User: The target is a HotDog domain-containing protein from Coniochaeta sp. 2T2.1.

Target sequence: MRTWLAGIIPHITFVSSTPQSKDQNATVTFRFAVQPEHSNGFGNLHGGCNSTLFDFCTSAVLGMVNEPGFFFWFGVSRQLNVTYLKPVPVGESVLIESELVHIGKRMAHIKGRMRSERNGVLLCTCEHDKVNTDTNML

Starting minibinder: MMTPEERKKFRKKYANASDNELIEAVAELADLDDDEVKSFKKNINDLDDEDKYLILMFILANLIAFNEDKREEAKEVLKALAED

All structures and binding outcomes here come from computation, not from experiment. What does p.Leu32Val do to the binder?

Expert: It is expected to reduce affinity. The mutation shortens a hydrophobic loop side chain, but neither design settles into a reliable position on the target, so no contact explains the drop. The starting design remains the incumbent.

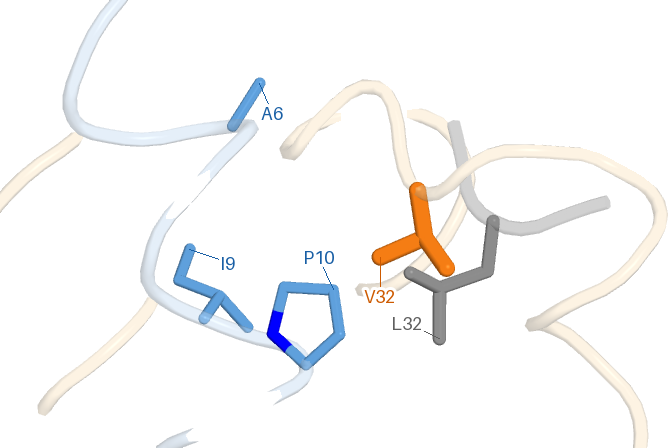
Binder mutation p.Leu32Val with target Ala6, Ile9 and Pro10; in close-ups, the old side chain is gray, the new one orange and target residues blue. Each close-up shows one of several predicted models, with close polar atoms joined by dashes; a bond that most other predictions lack is treated as absent in the text.

User: What about p.Phe58Leu, in the binder's fourth helix?

Expert: This mutant is a poorer predicted binder. An aromatic ring gives way to a smaller aliphatic side chain, yet the placement on the target stays uncertain, leaving no contacts to compare.

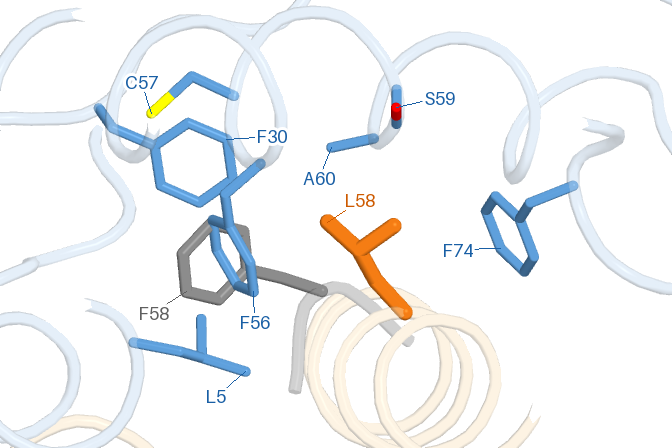
Binder mutation p.Phe58Leu, with target residues including Phe30, Phe56, Ala60 and Phe74.

User: And p.Asp33Asn, in a loop?

Expert: Predicted binding is reduced. Asparagine removes a negative charge while keeping much the same shape. With no dependable docking before or after, the cause is unclear, and the incumbent stays.

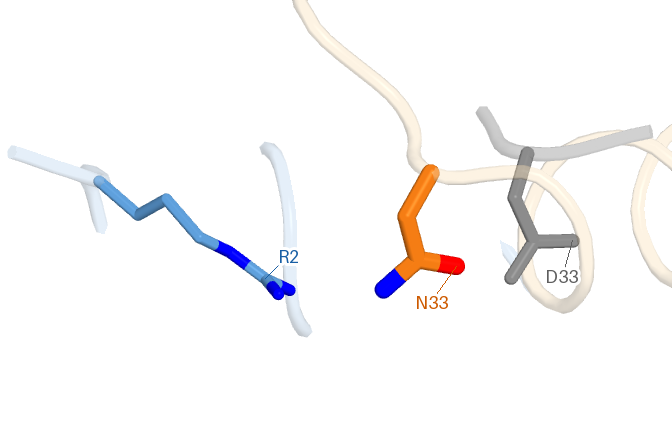
Binder mutation p.Asp33Asn with target Arg2.

User: How does p.Phe58Thr fare?

Expert: It outperforms the starting design in silico by a wide margin and becomes the incumbent. The binder now has a well-defined position, with Thr58 resting against the target's helical residues Phe56 and Ala60. Since neither phenylalanine nor leucine achieves this, the site probably needs a compact side chain that lets the helix come close.

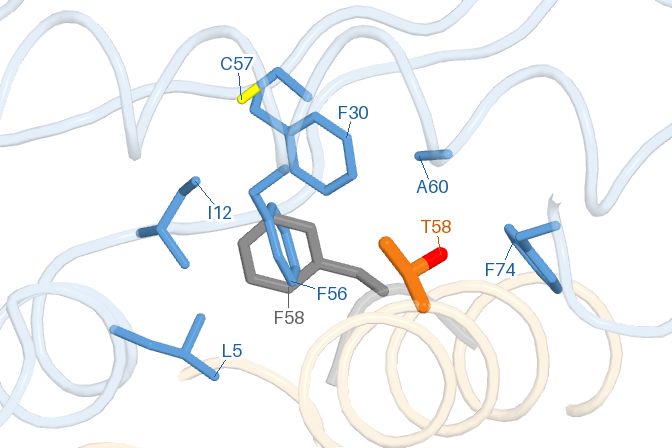
Binder mutation p.Phe58Thr, with target residues including Phe30, Phe56, Ala60 and Phe74.

User: What happens with p.Phe40Met, in the third helix?

Expert: Predicted binding is sharply reduced relative to the Thr58 incumbent. Binder Phe40 lies against target Ile9, whereas the methionine mutant cannot be placed reliably. Both side chains are hydrophobic, so the ring's broad, rigid shape may be what counts, either against Ile9 or within the binder's own fold.

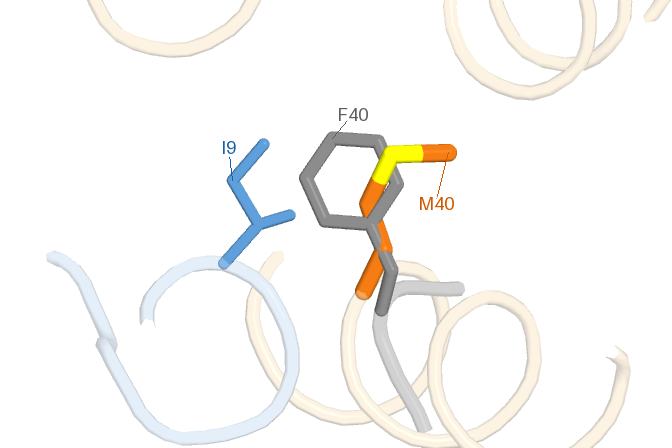
Binder mutation p.Phe40Met with target Ile9, the mutant overlaid on the earlier design's pose.

User: And p.Lys79Phe, in the fifth helix?

Expert: It underperforms in silico and is dropped. Binder Lys79 touches Phe72 and Trp73 in a target loop, while phenylalanine keeps only Phe72. Lysine's long, flexible chain can lie along aromatic rings, and a stiff ring seems less able to reach both.

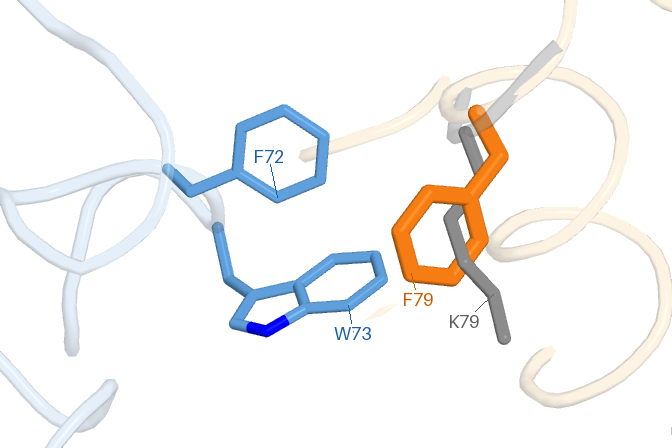
Binder mutation p.Lys79Phe with target Phe72 and Trp73.

User: What is the effect of p.Glu36Tyr, in the third helix?

Expert: The mutation is expected to reduce affinity greatly. Binder Glu36 forms a salt bridge with target Arg2 and sits against Pro10, but with tyrosine the docking becomes uncertain. The ring may be too bulky here, and it cannot pair with the arginine's charge.

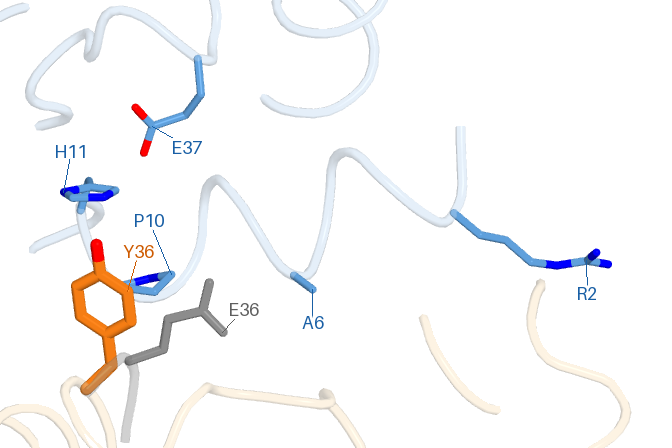
Binder mutation p.Glu36Tyr, with target residues including Arg2, Ala6 and Pro10.

User: How about p.Asn62Val, in the fourth helix?

Expert: It is a much poorer predicted binder. Valine keeps the asparagine's contact with target Leu5 and adds Phe56, but the interface changes elsewhere. Binder Met2 meets target Glu67, and binder Arg7 hydrogen-bonds to the backbone of target Gly63 and Met64. Meanwhile binder Leu54 leaves target Met64, and binder Leu78 and Lys79 leave target Phe72. The binder appears to shift, at a cost that outweighs the local gain.

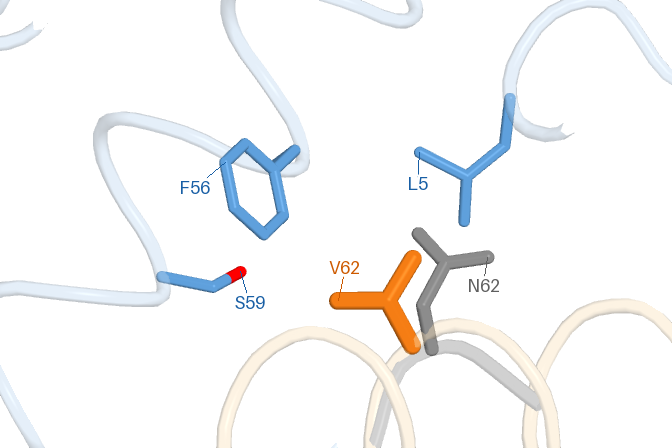
Binder mutation p.Asn62Val with target Leu5, Phe56 and Ser59.

User: What does the loop mutation p.Asp31Ala do?

Expert: Predicted binding falls steeply. Binder Asp31 only grazes target Arg2, while Ala31 hydrogen-bonds to it through its own backbone. Binder Met2 and Arg7 also gain contacts, with target Glu67 and Val65 respectively. However, binder Leu32 loses target Ile9, and binder Leu78 and Lys79 again lose target Phe72. The aspartate may help shape the loop, and the new hydrogen bonds apparently cannot replace the lost hydrophobic contacts.

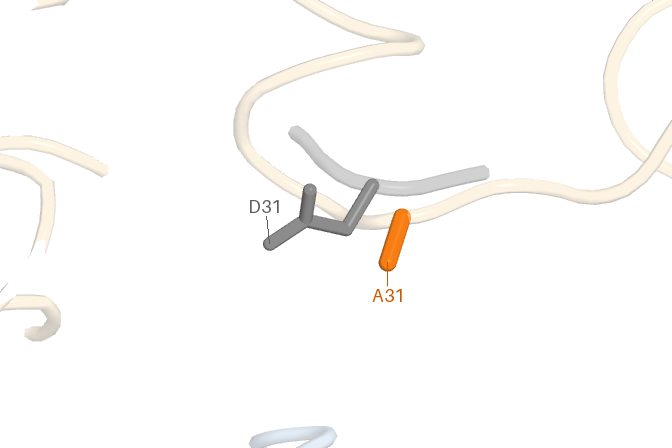
Binder mutation p.Asp31Ala, with no target residue near enough to be drawn.

User: And p.Asp51Trp, in the fourth helix?

Expert: This mutant underperforms badly in silico. Binder Asp51 sits against Phe14 on a target strand, and with tryptophan the binder has no reliable position. Although aromatic rings often pair well, there is probably too little room for one this large.

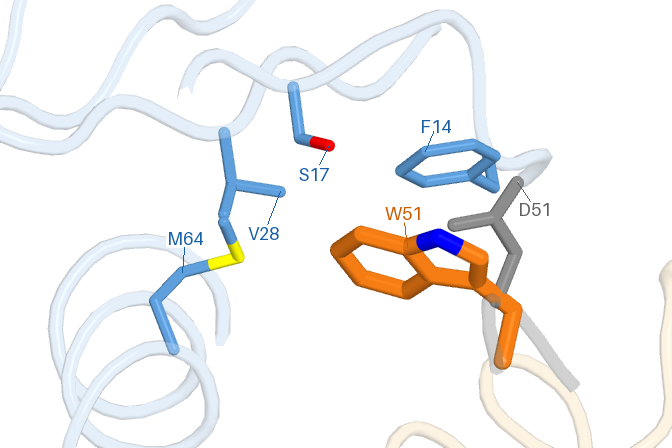
Binder mutation p.Asp51Trp with target Phe14, Ser17, Val28 and Met64.

User: What about p.Glu36Gln?

Expert: Predicted binding is greatly reduced, so the Thr58 incumbent stays. Glutamine keeps the contact with target Pro10 but trades the Arg2 salt bridge for a hydrogen bond to the backbone of target Ala6. Binder Leu54 also picks up target Val28. The lost charge pair could matter in this design, though the contacts hardly explain so large a drop.

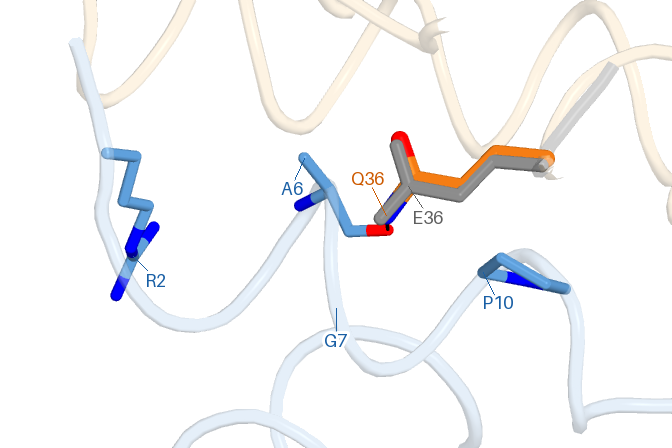
Binder mutation p.Glu36Gln with target Arg2, Ala6, Gly7 and Pro10.

User: How does p.Leu32Gln compare?

Expert: It is a far poorer predicted binder. In the incumbent, Leu32 nestles against Ala6 and Ile9 on a target helix, while the glutamine mutant cannot be docked with confidence. A polar amide likely suits this nonpolar patch poorly. Valine's earlier result, though from an uncertain structure, hints that leucine's reach matters too.

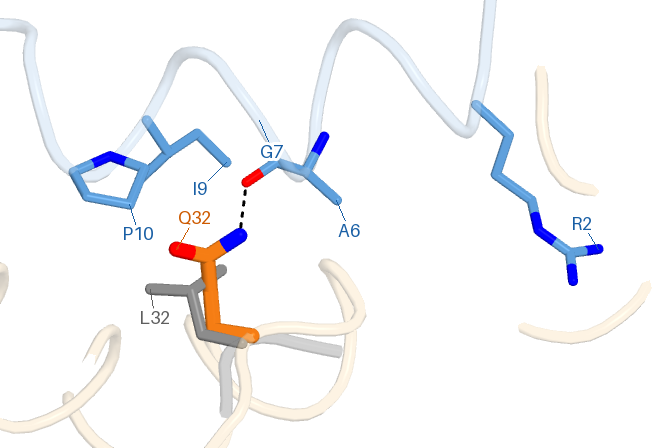
Binder mutation p.Leu32Gln, with target residues including Ala6, Ile9 and Pro10.

User: And p.Asp48Asn, in a loop?

Expert: It is expected to enhance affinity, and the new incumbent carries Asn48 together with Thr58. Neither aspartate nor asparagine touches the target consistently, so contacts do not explain the gain. Removing a negative charge from an acidic stretch of the binder might act indirectly.

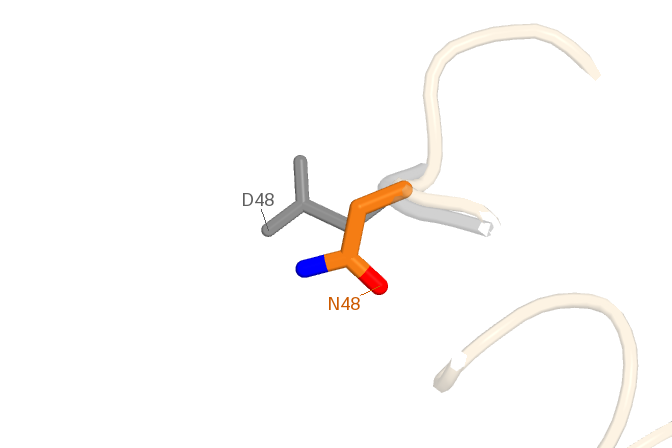
Binder mutation p.Asp48Asn, with no target residue near enough to be drawn.

User: What happens with p.Asp51Gly?

Expert: Predicted binding is essentially unchanged, and the incumbent keeps Asp51. Glycine only brushes target Phe14, but binder Leu54 now reaches that ring and binder Glu50 hydrogen-bonds to target Ser17. Binder Asn43 loses its hydrogen bond to the backbone of target Ile12. These changes seem to cancel, suggesting that position 51 tolerates losing its side chain better than gaining bulk.

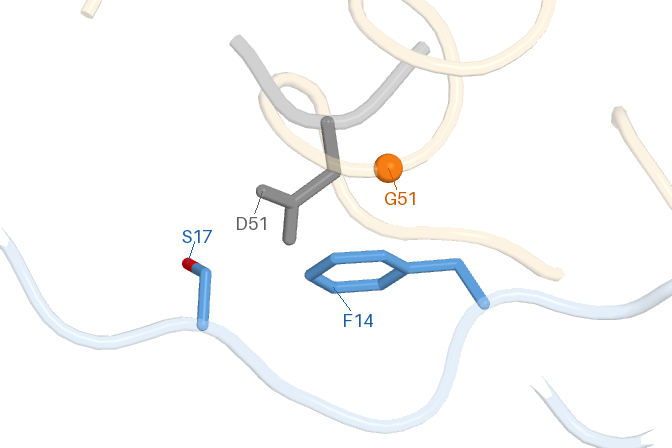
Binder mutation p.Asp51Gly with target Phe14 and Ser17.

User: What about p.Thr58Phe?

Expert: This reversion is expected to reduce affinity drastically and is discarded. The threonine's fit against target Phe56 and Ala60 is lost, along with any dependable docking. That supports the inference that this spot has little room, even with Asn48 present.

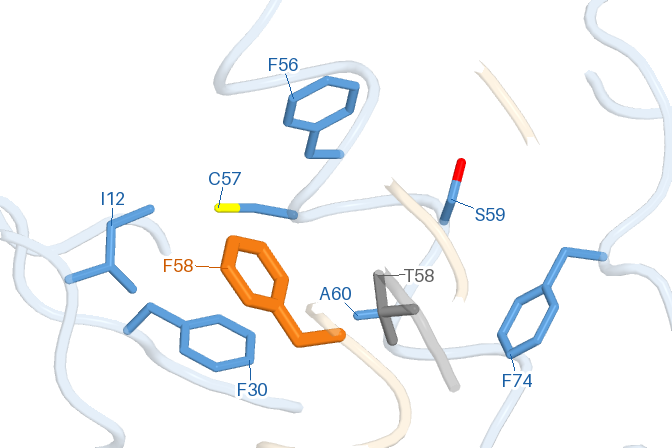
Binder mutation p.Thr58Phe, with target residues including Phe30, Phe56, Ala60 and Phe74.

User: And p.Glu36Gln, on the incumbent that carries Asn48?

Expert: Predicted binding is improved, and this mutant becomes the incumbent. As before, glutamine gives up the salt bridge to target Arg2, stays against Pro10 and hydrogen-bonds to the backbone of Ala6, something its amide can do as a donor. The same local exchange fared much worse with Asp48, so the contacts cannot explain the reversal. The mutation's value seems to depend on the rest of the binder.

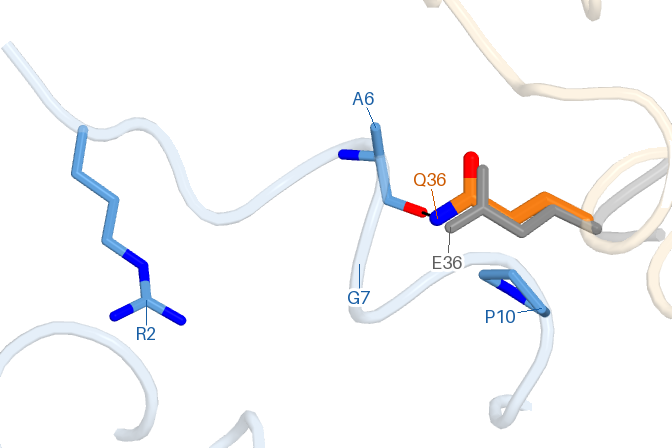
Binder mutation p.Glu36Gln in the Asn48 design, with target Arg2, Ala6, Gly7 and Pro10.

User: Which design is best overall?

Expert: The one combining p.Phe58Thr, p.Asp48Asn and p.Glu36Gln. It is a far better predicted binder than the starting design, and its interface is modelled with confidence.

Final sequence: MMTPEERKKFRKKYANASDNELIEAVAELADLDDDQVKSFKKNINDLNDEDKYLILMTILANLIAFNEDKREEAKEVLKALAED

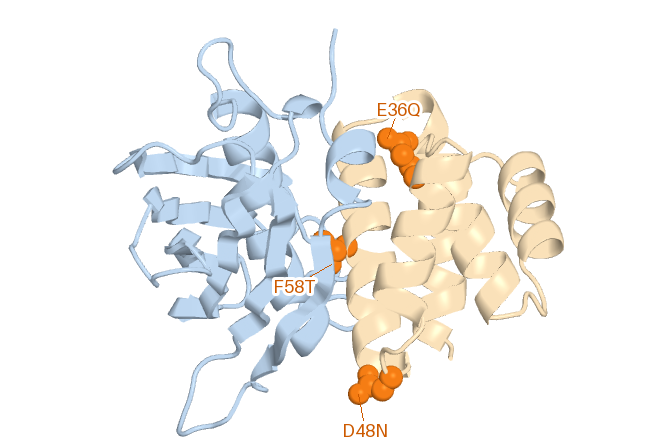
The whole final complex, with the target pale blue, the binder pale orange and side chains that differ from the start as orange spheres.

User: What does this target want from a binder?

Expert: The predictions favor a close, largely hydrophobic fit along the binder's fourth helix. Position 58 does best with compact threonine against target Phe56 and Ala60. Around it, binder Leu54 meets target Gly63 and Met64, Ile55 meets Phe30, Ile59 meets Ile9 and Phe56, and Met57 and Ala61 meet Phe74. Binder Asn62 and Leu63 cover target Leu5, with asparagine preferred over valine at 62.

On one flank, target Ile9 is best served by leucine at binder position 32 and phenylalanine at 40. The amides of binder Gln36 and Asn43 hydrogen-bond to the target's backbone, at Ala6 and at Pro10 and Ile12 respectively. Glutamine at 36 is favored only alongside Asn48, and glutamate does better otherwise. On the other flank, target Phe72 and Trp73 take aliphatic chains from binder Leu78 and Lys79.

The predictions disfavor phenylalanine or leucine at binder position 58, large rings at 36 and 51, phenylalanine at 79, methionine at 40, glutamine at 32 and alanine at 31. They also weigh against gaining new contacts at the expense of the hydrophobic ones with target Ile9 and Phe72.